User: The target is ribonuclease P protein component from an unclassified Zixibacteria bacterium: MKDESLPKLLILKSKKEFEEVFEKGSRKSSGNLTIYCYTSNQPGIKFGFLADKRIKKSVSRNKLKRWLREIVRKNKEKFSSGQKTIFFAKKEALDKTYWDLYADFEKLFE

The starting nanobody, numbered sequentially along its chain, is: QVQLQESGGGLVQAGGSLRLSCAASGNIGSVYDMGWYRQAPGKEREFVAAIDYDGRTDYADSVKGRFTISRDNAKNTVYLQMNSLKPEDTAVYYCASLIRDYWGQGTQVTVSS

Co-folded model of the target and the binder:
């Protein structure tokens, strides 16, 4: 069993799913990371990963998303059934390390 | 859905000023971080300025010191104050979300020498 992977069924994919979180959810920021979180009455947890549109290179955007996926994978216990959370990496995250982004994550979930 | 509506474009002489507005309606959560882009004839669309929900700003080097981006969260409106305009600033200006692929229809700015 691969406890270290984030199953694809836990990933927000549709425009509707993202729009629901943006419409109904709350926003919180710390440093280079913003989250949007909505708790629905339906069971399950879902995650979305976005990177700032100012970042031109796809490899740079994908690196940040990959870092966020890893951080979430290691911290799944911080999420409760019904939660849909979008993680947004700001352009400024490009100048930071994985551990800087992890610190931002920890501040948001204190 | 989100709708973005630009206004304030026009013809102005070099050295003059214009103020662009971008009003957001609908699902505004996806446009909390906003930017202005511009596209001159025959050129690629380029970044001009950005503002996040908390008021932090970012500018392209070519406009620093001349352009100021701001927001009025009560009106869901972002502004671009353009001072000391140059003919090189002539372009269609677009407001856009930095979060999702949402764009306004654009407003023409023409700076005559």
């Amino acid at each position: 069993m691969k406890d270290e992977s984030l199953p694809k069924l836990l990933i927000l994919k549709s425009k509707k799913e993202f729009e629901e979180v943006f419409e109904k959810g709350s926003r919180k920021s710390s440093g280079n990371l913003t989250i949007y979180c909505y708790t629905s009455n339906q069971p399950g947890i879902k995650f979305g990963f976005l990177a700032d549109k100012r970042i031109k290179k796809s490899v740079s955007r994908n690196k940040l998303k990959r870092w966020l996926r890893e951080i979430v994978r290691k911290n799944k216990e911080k999420f409760s059934s019904g939660q849909k959370t979008i993680f947004f990496a700001k352009k400024e995250a490009l100048d930071k390390t994985y551990w800087d982004l992890y610190a931002d994550f920890e501040k948001l979930f204190e | 859905q989100v709708q973005l509506q630009e206004s304030g474009g026009g013809l102005v002489q070099a050295g003059g000023s214009l103020r662009l507005s971008c009003a957001a309606s609908g699902n505004i959560g996806s446009v909390y971080d906003m930017g202005w882009y511009r596209q001159a004839p025959g050129k690629e669309r380029e970044f001009v300025a950005a503002i996040d929900y908390d008021g932090r700003t970012d500018y392209a080097d070519s406009v620093k010191g001349r352009f100021t981006i701001s927001r009025d969260n009560a009106k869901n409106t972002v502004y671009l104050q353009m001072n000391s305009l140059k003919p090189e600033d002539t372009a269609v200006y677009y407001c856009a979300s930095l979060i999702r692929d949402y764009w306004g229809q654009g407003t023409q700015v023409t700076v005559s020498s």

All structures and binding effects here are computed estimates that only experiments could confirm.

What does L98M in CDR3 do?

Advisor: It gives a better predicted binder and becomes the template. Like leucine, methionine makes a backbone-to-backbone hydrogen bond with target K53 and rests against target R54. Its flexible chain may fit that loop more comfortably, but the unchanged contacts don't explain the gain.

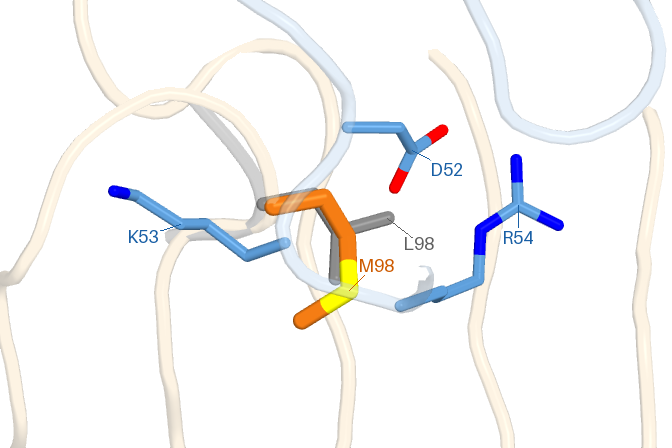
L98M beside target D52, K53 and R54, with the old side chain gray, the new one orange and target residues blue. Dashes in these pictures mark polar contacts in a single prediction; some don't hold up in repeat predictions, and the text doesn't count them.

User: How about D54W in CDR2?

Advisor: Predicted affinity is far lower. In the template, D54 forms a salt bridge with R27 on a target strand, whereas this design has no reliable docked position. Trading a small, negative side chain for a bulky, neutral one probably costs a useful attraction.

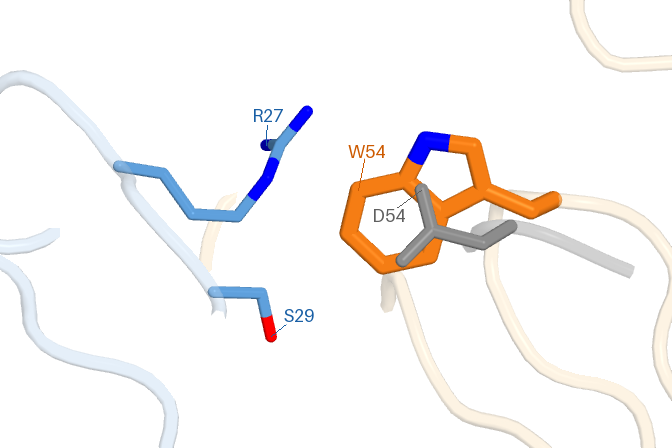
D54W with target R27 and S29.

User: And R56L, also in CDR2?

Advisor: That design underperforms in silico. Binder R56 lies near the like charge of target K90, but it also hydrogen-bonds to the backbone of target G31. Leucine cannot make that bond and only grazes target K90 and E92. Binder D33 also loses its salt bridge to K90. These losses seem to outweigh any relief from repulsion.

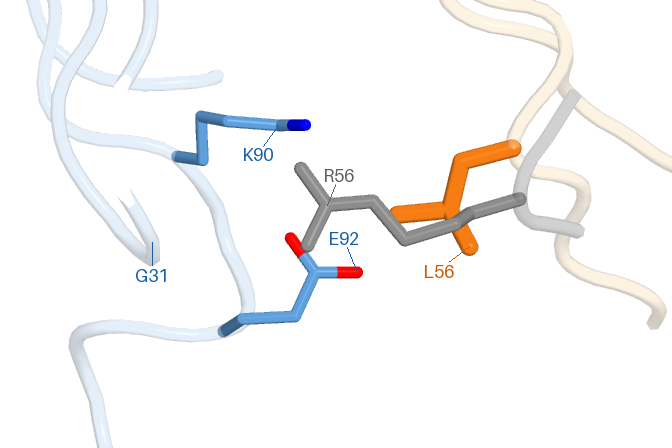
R56L with target G31, K90 and E92.

User: What if D54S is combined with Y102W in CDR3?

Advisor: The result is a much poorer predicted binder, with no dependable pose. Serine lacks the charge that pairs D54 with target R27. Tryptophan replaces a tyrosine that lies against K15 and hydrogen-bonds to E19, both on a target helix. Either mutation, or both, could be responsible.

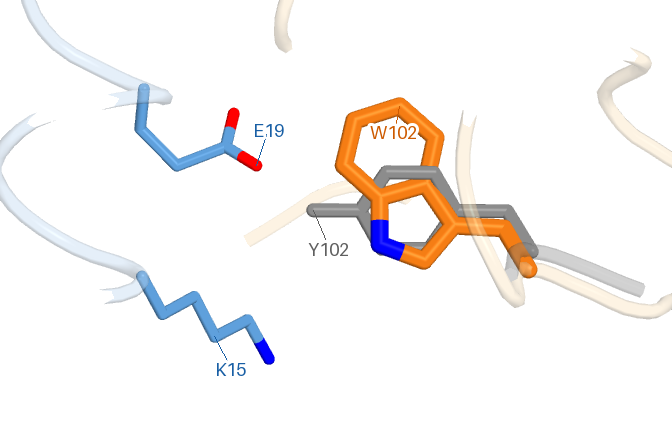
Y102W with target K15 and E19.

User: What happens with Y102F alone?

Advisor: It is far inferior by the score. Phenylalanine keeps the ring but lacks the hydroxyl, and the hydrogen bond to target E19 disappears. The ring leaves target K15 and just brushes E19 and K53, while binder R100 loses contact with target F18. The hydroxyl may therefore help hold this part of CDR3 against the helix.

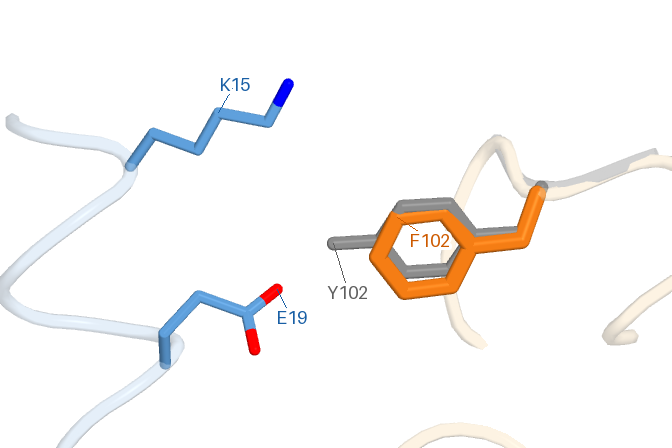
Y102F with target K15 and E19.

User: How does N27Y in CDR1 fare together with D52N in CDR2?

Advisor: Predicted affinity falls steeply, and the binder's placement becomes uncertain. In the template, N27 hydrogen-bonds to target E19 and to the backbone of E19 and E23, while nestling against F22 and E23. Tyrosine is unlikely to reproduce that compact network. Asparagine at binder position 52 also removes the charge that pairs with target K90, so the two effects can't be separated.

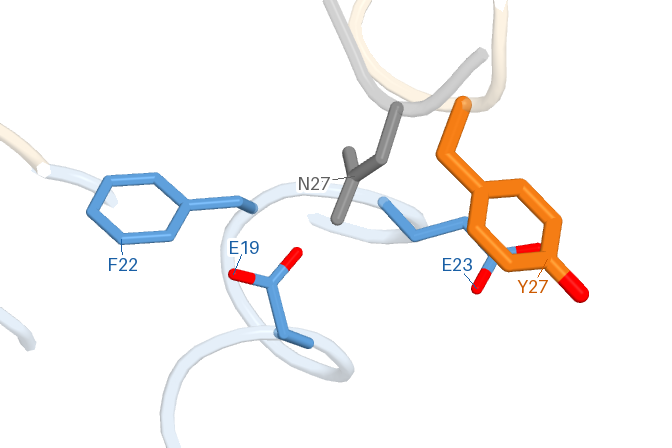
N27Y overlaid on the template's pose, with target E19, F22 and E23.

User: What about D52F with R100L in CDR3?

Advisor: This pair underperforms badly in silico and yields no trustworthy complex. Phenylalanine cannot keep the salt bridge from binder D52 to target K90. Leucine is shorter and more branched than R100, which lies across target F18 and F22, so it may fit those rings less well. Neither effect is isolated.

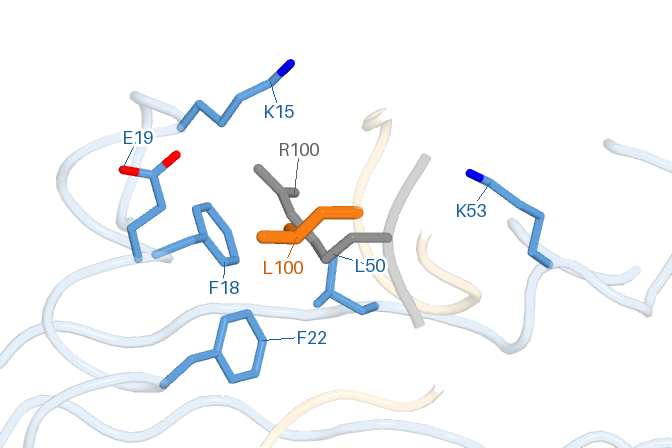
R100L with target K15, F18, E19, F22, L50 and K53.

User: And D54F with I99V in CDR3?

Advisor: By the score it is greatly inferior, with the docking left unresolved. Binder D54 again gives up its charge pairing with target R27. I99 sits against target F22 and F88, and the smaller valine may leave a gap there, though its share of the loss is unknown.

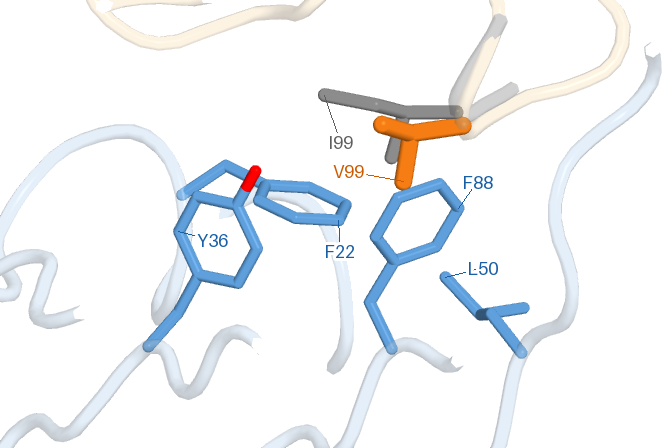
I99V with target F22, Y36, L50 and F88.

User: What does I99L do by itself?

Advisor: It makes a far poorer predicted binder. The contacts of I99 with target F22 and F88 give way to a complex with no settled pose. Leucine matches isoleucine in size and hydrophobicity but branches farther from the backbone, which suggests that this aromatic patch is selective about shape.

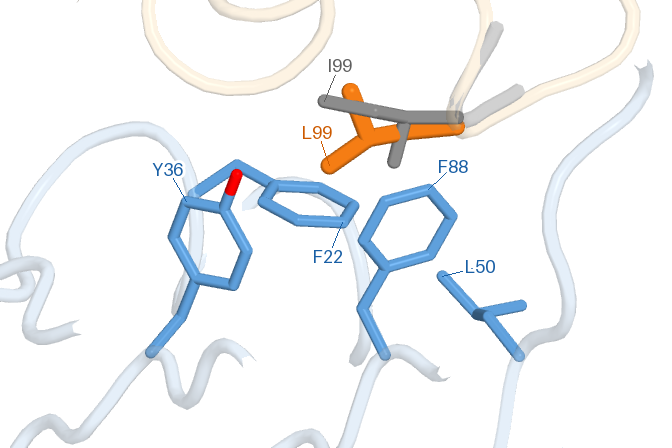
I99L with target F22, Y36, L50 and F88.

User: How about Y102R?

Advisor: Predicted affinity is much lower, and no credible binding arrangement emerges. Arginine could in principle pair with target E19, but it would replace the ring lying against target K15 with a like charge. Taken with the other mutations here, this suggests the site favors both tyrosine's ring and its hydroxyl.

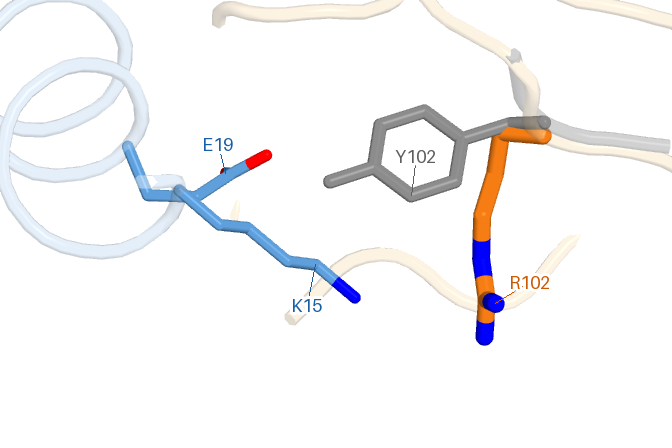
Y102R with target K15 and E19.

User: What comes of D33S in CDR1 plus Y53T in CDR2?

Advisor: The design underperforms by a wide margin in silico, without a well-defined pose. Serine cannot maintain the salt bridge from D33 to target K90, and threonine lacks the broad ring that Y53 lays against target R27. Either loss could weaken the hold on these basic residues.

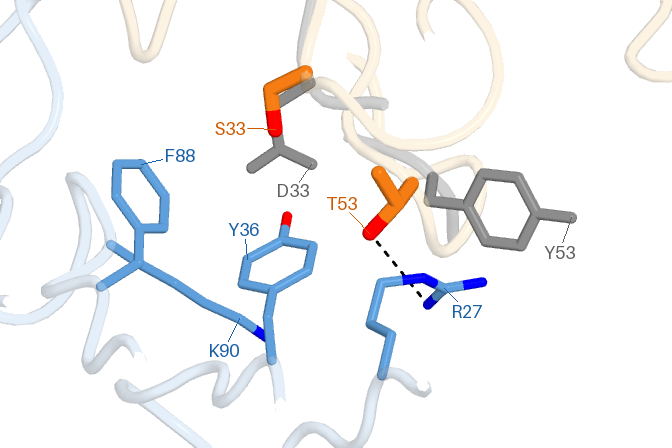
Y53T and D33S with target R27, Y36, F88 and K90.

User: And D33G with S97P in CDR3?

Advisor: That combination is far inferior by the score, and its placement is unreliable. Glycine removes the charge facing target K90. Binder S97 only skims target K53, but proline could distort the backbone next to M98, which hydrogen-bonds to that residue. Both explanations are plausible.

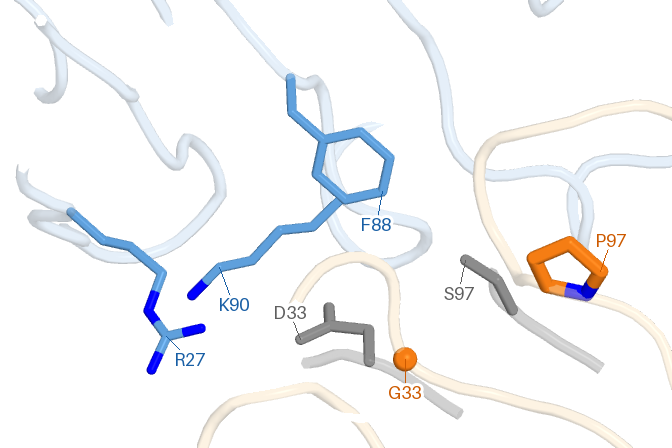
D33G and S97P with target R27, F88 and K90.

User: What does G29A in CDR1 do?

Advisor: It gives a much poorer predicted binder. Glycine has only faint contact with target F22 and Y36, and alanine makes no lasting contact. Elsewhere, binder S97 gains a backbone hydrogen bond to target K53 and binder W103 settles against that lysine, while R56 loses its bond to target G31. The binder may shift, but these changes don't readily explain so large a drop.

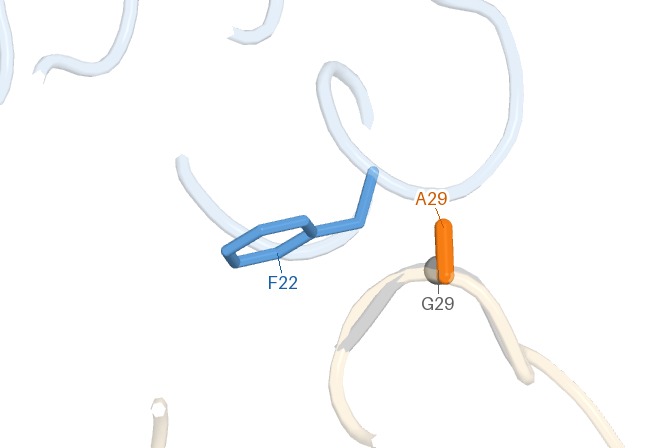
G29A with target F22.

User: How does R100M fare?

Advisor: Predicted affinity is higher, and this design becomes the template, retaining L98M. Methionine keeps arginine's contacts with target F18 and F22 and also touches L50. A long, flexible, uncharged side chain probably suits this hydrophobic patch, especially with the positive target residues K15 and K53 nearby.

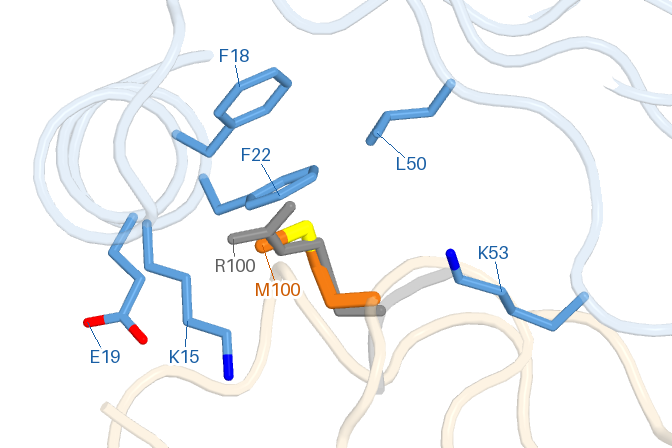
R100M with target K15, F18, E19, F22, L50 and K53.

User: What about G29Q and Y32Q together in CDR1?

Advisor: The pair outperforms the template in silico, so both mutations are carried forward. Where glycine hardly reached the target, Q29 lies against F22 and Y36 and hydrogen-bonds to the backbone of F22 and G25. Q32 gives up tyrosine's close contact with target R27, only grazing it and Y36.

The new bonds, which alanine's side chain could not make, offer a plausible explanation, but neither mutation is isolated. The design does show that position 29 need not be glycine.

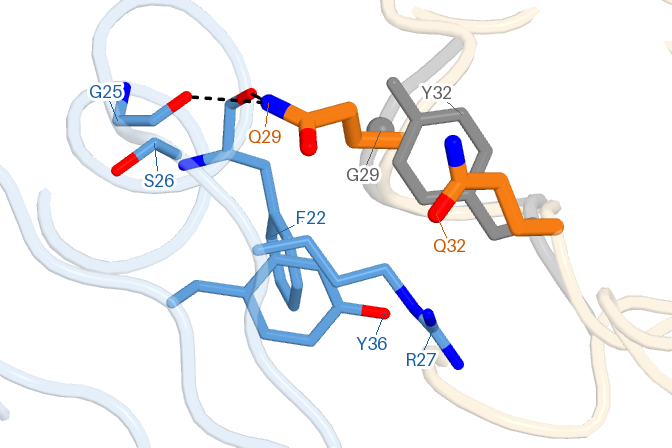
G29Q and Y32Q with target F22, G25, S26, R27 and Y36.

User: And D52E in the binder's CDR2?

Advisor: It is a poorer predicted binder, so the template stays. Glutamate keeps the salt bridge to target K90 and adds one to R54, but its extra length brings it near the negative target E92. Binder Q32 gains a hydrogen bond to target R27, and D58 is no longer close to E92, while N27 loses its bond to the backbone of target E23. That loss and the new repulsion may outweigh the gains.

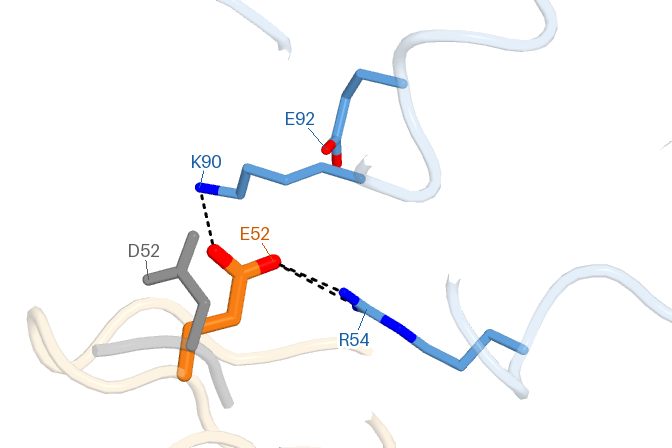
D52E with target R54, K90 and E92.

User: Which design is best overall, and what does this target want from a binder?

Advisor: The best carries G29Q, Y32Q, L98M and R100M. It is a far better predicted binder than the start, with a confidently modelled interface.

Its sequence is: QVQLQESGGGLVQAGGSLRLSCAASGNIQSVQDMGWYRQAPGKEREFVAAIDYDGRTDYADSVKGRFTISRDNAKNTVYLQMNSLKPEDTAVYYCASMIMDYWGQGTQVTVSS

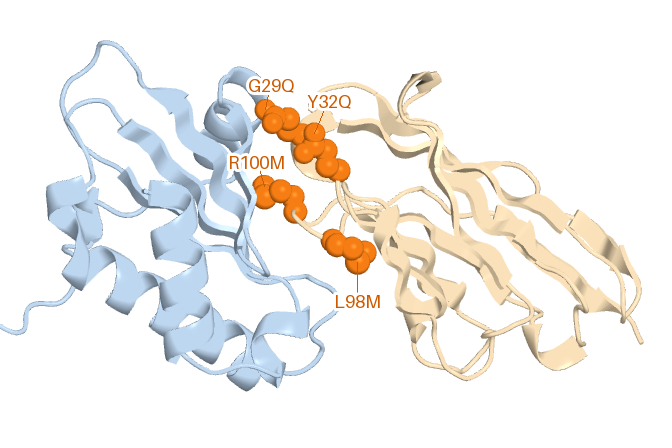
The whole final complex, with the target pale blue, the binder pale orange and side chains that differ from the start shown as orange spheres.

The predictions favor a hydrophobic center with polar contacts around it. In CDR3, they prefer isoleucine at 99 against target F22 and F88, methionine at 100 against F18, F22 and L50, and methionine at 98 along the K53 and R54 loop. Tyrosine at 102 supplies both a ring for target K15 and a hydroxyl for E19.

In CDR1, the favored design uses the amides of N27 and Q29 to hydrogen-bond to the target backbone around F22, although neither residue's contribution is tested alone.

The target's basic residues appear to suit acidic and aromatic partners. Binder D52 pairs with K90 and D58 with R54 and K91, while binder Y53 rests on R27 and F47 on R54. The predictions also favor keeping binder D33, D54 and R56. Their earlier salt bridges and hydrogen bond are not evident in the final model, but every design replacing them fares worse, in D33's case always alongside another mutation.

The predictions argue against removing the acidic charges, lengthening binder D52 toward target E92, or placing alanine at 29. Even conservative-looking swaps are risky: I99L and Y102F each bring a large loss in predicted affinity.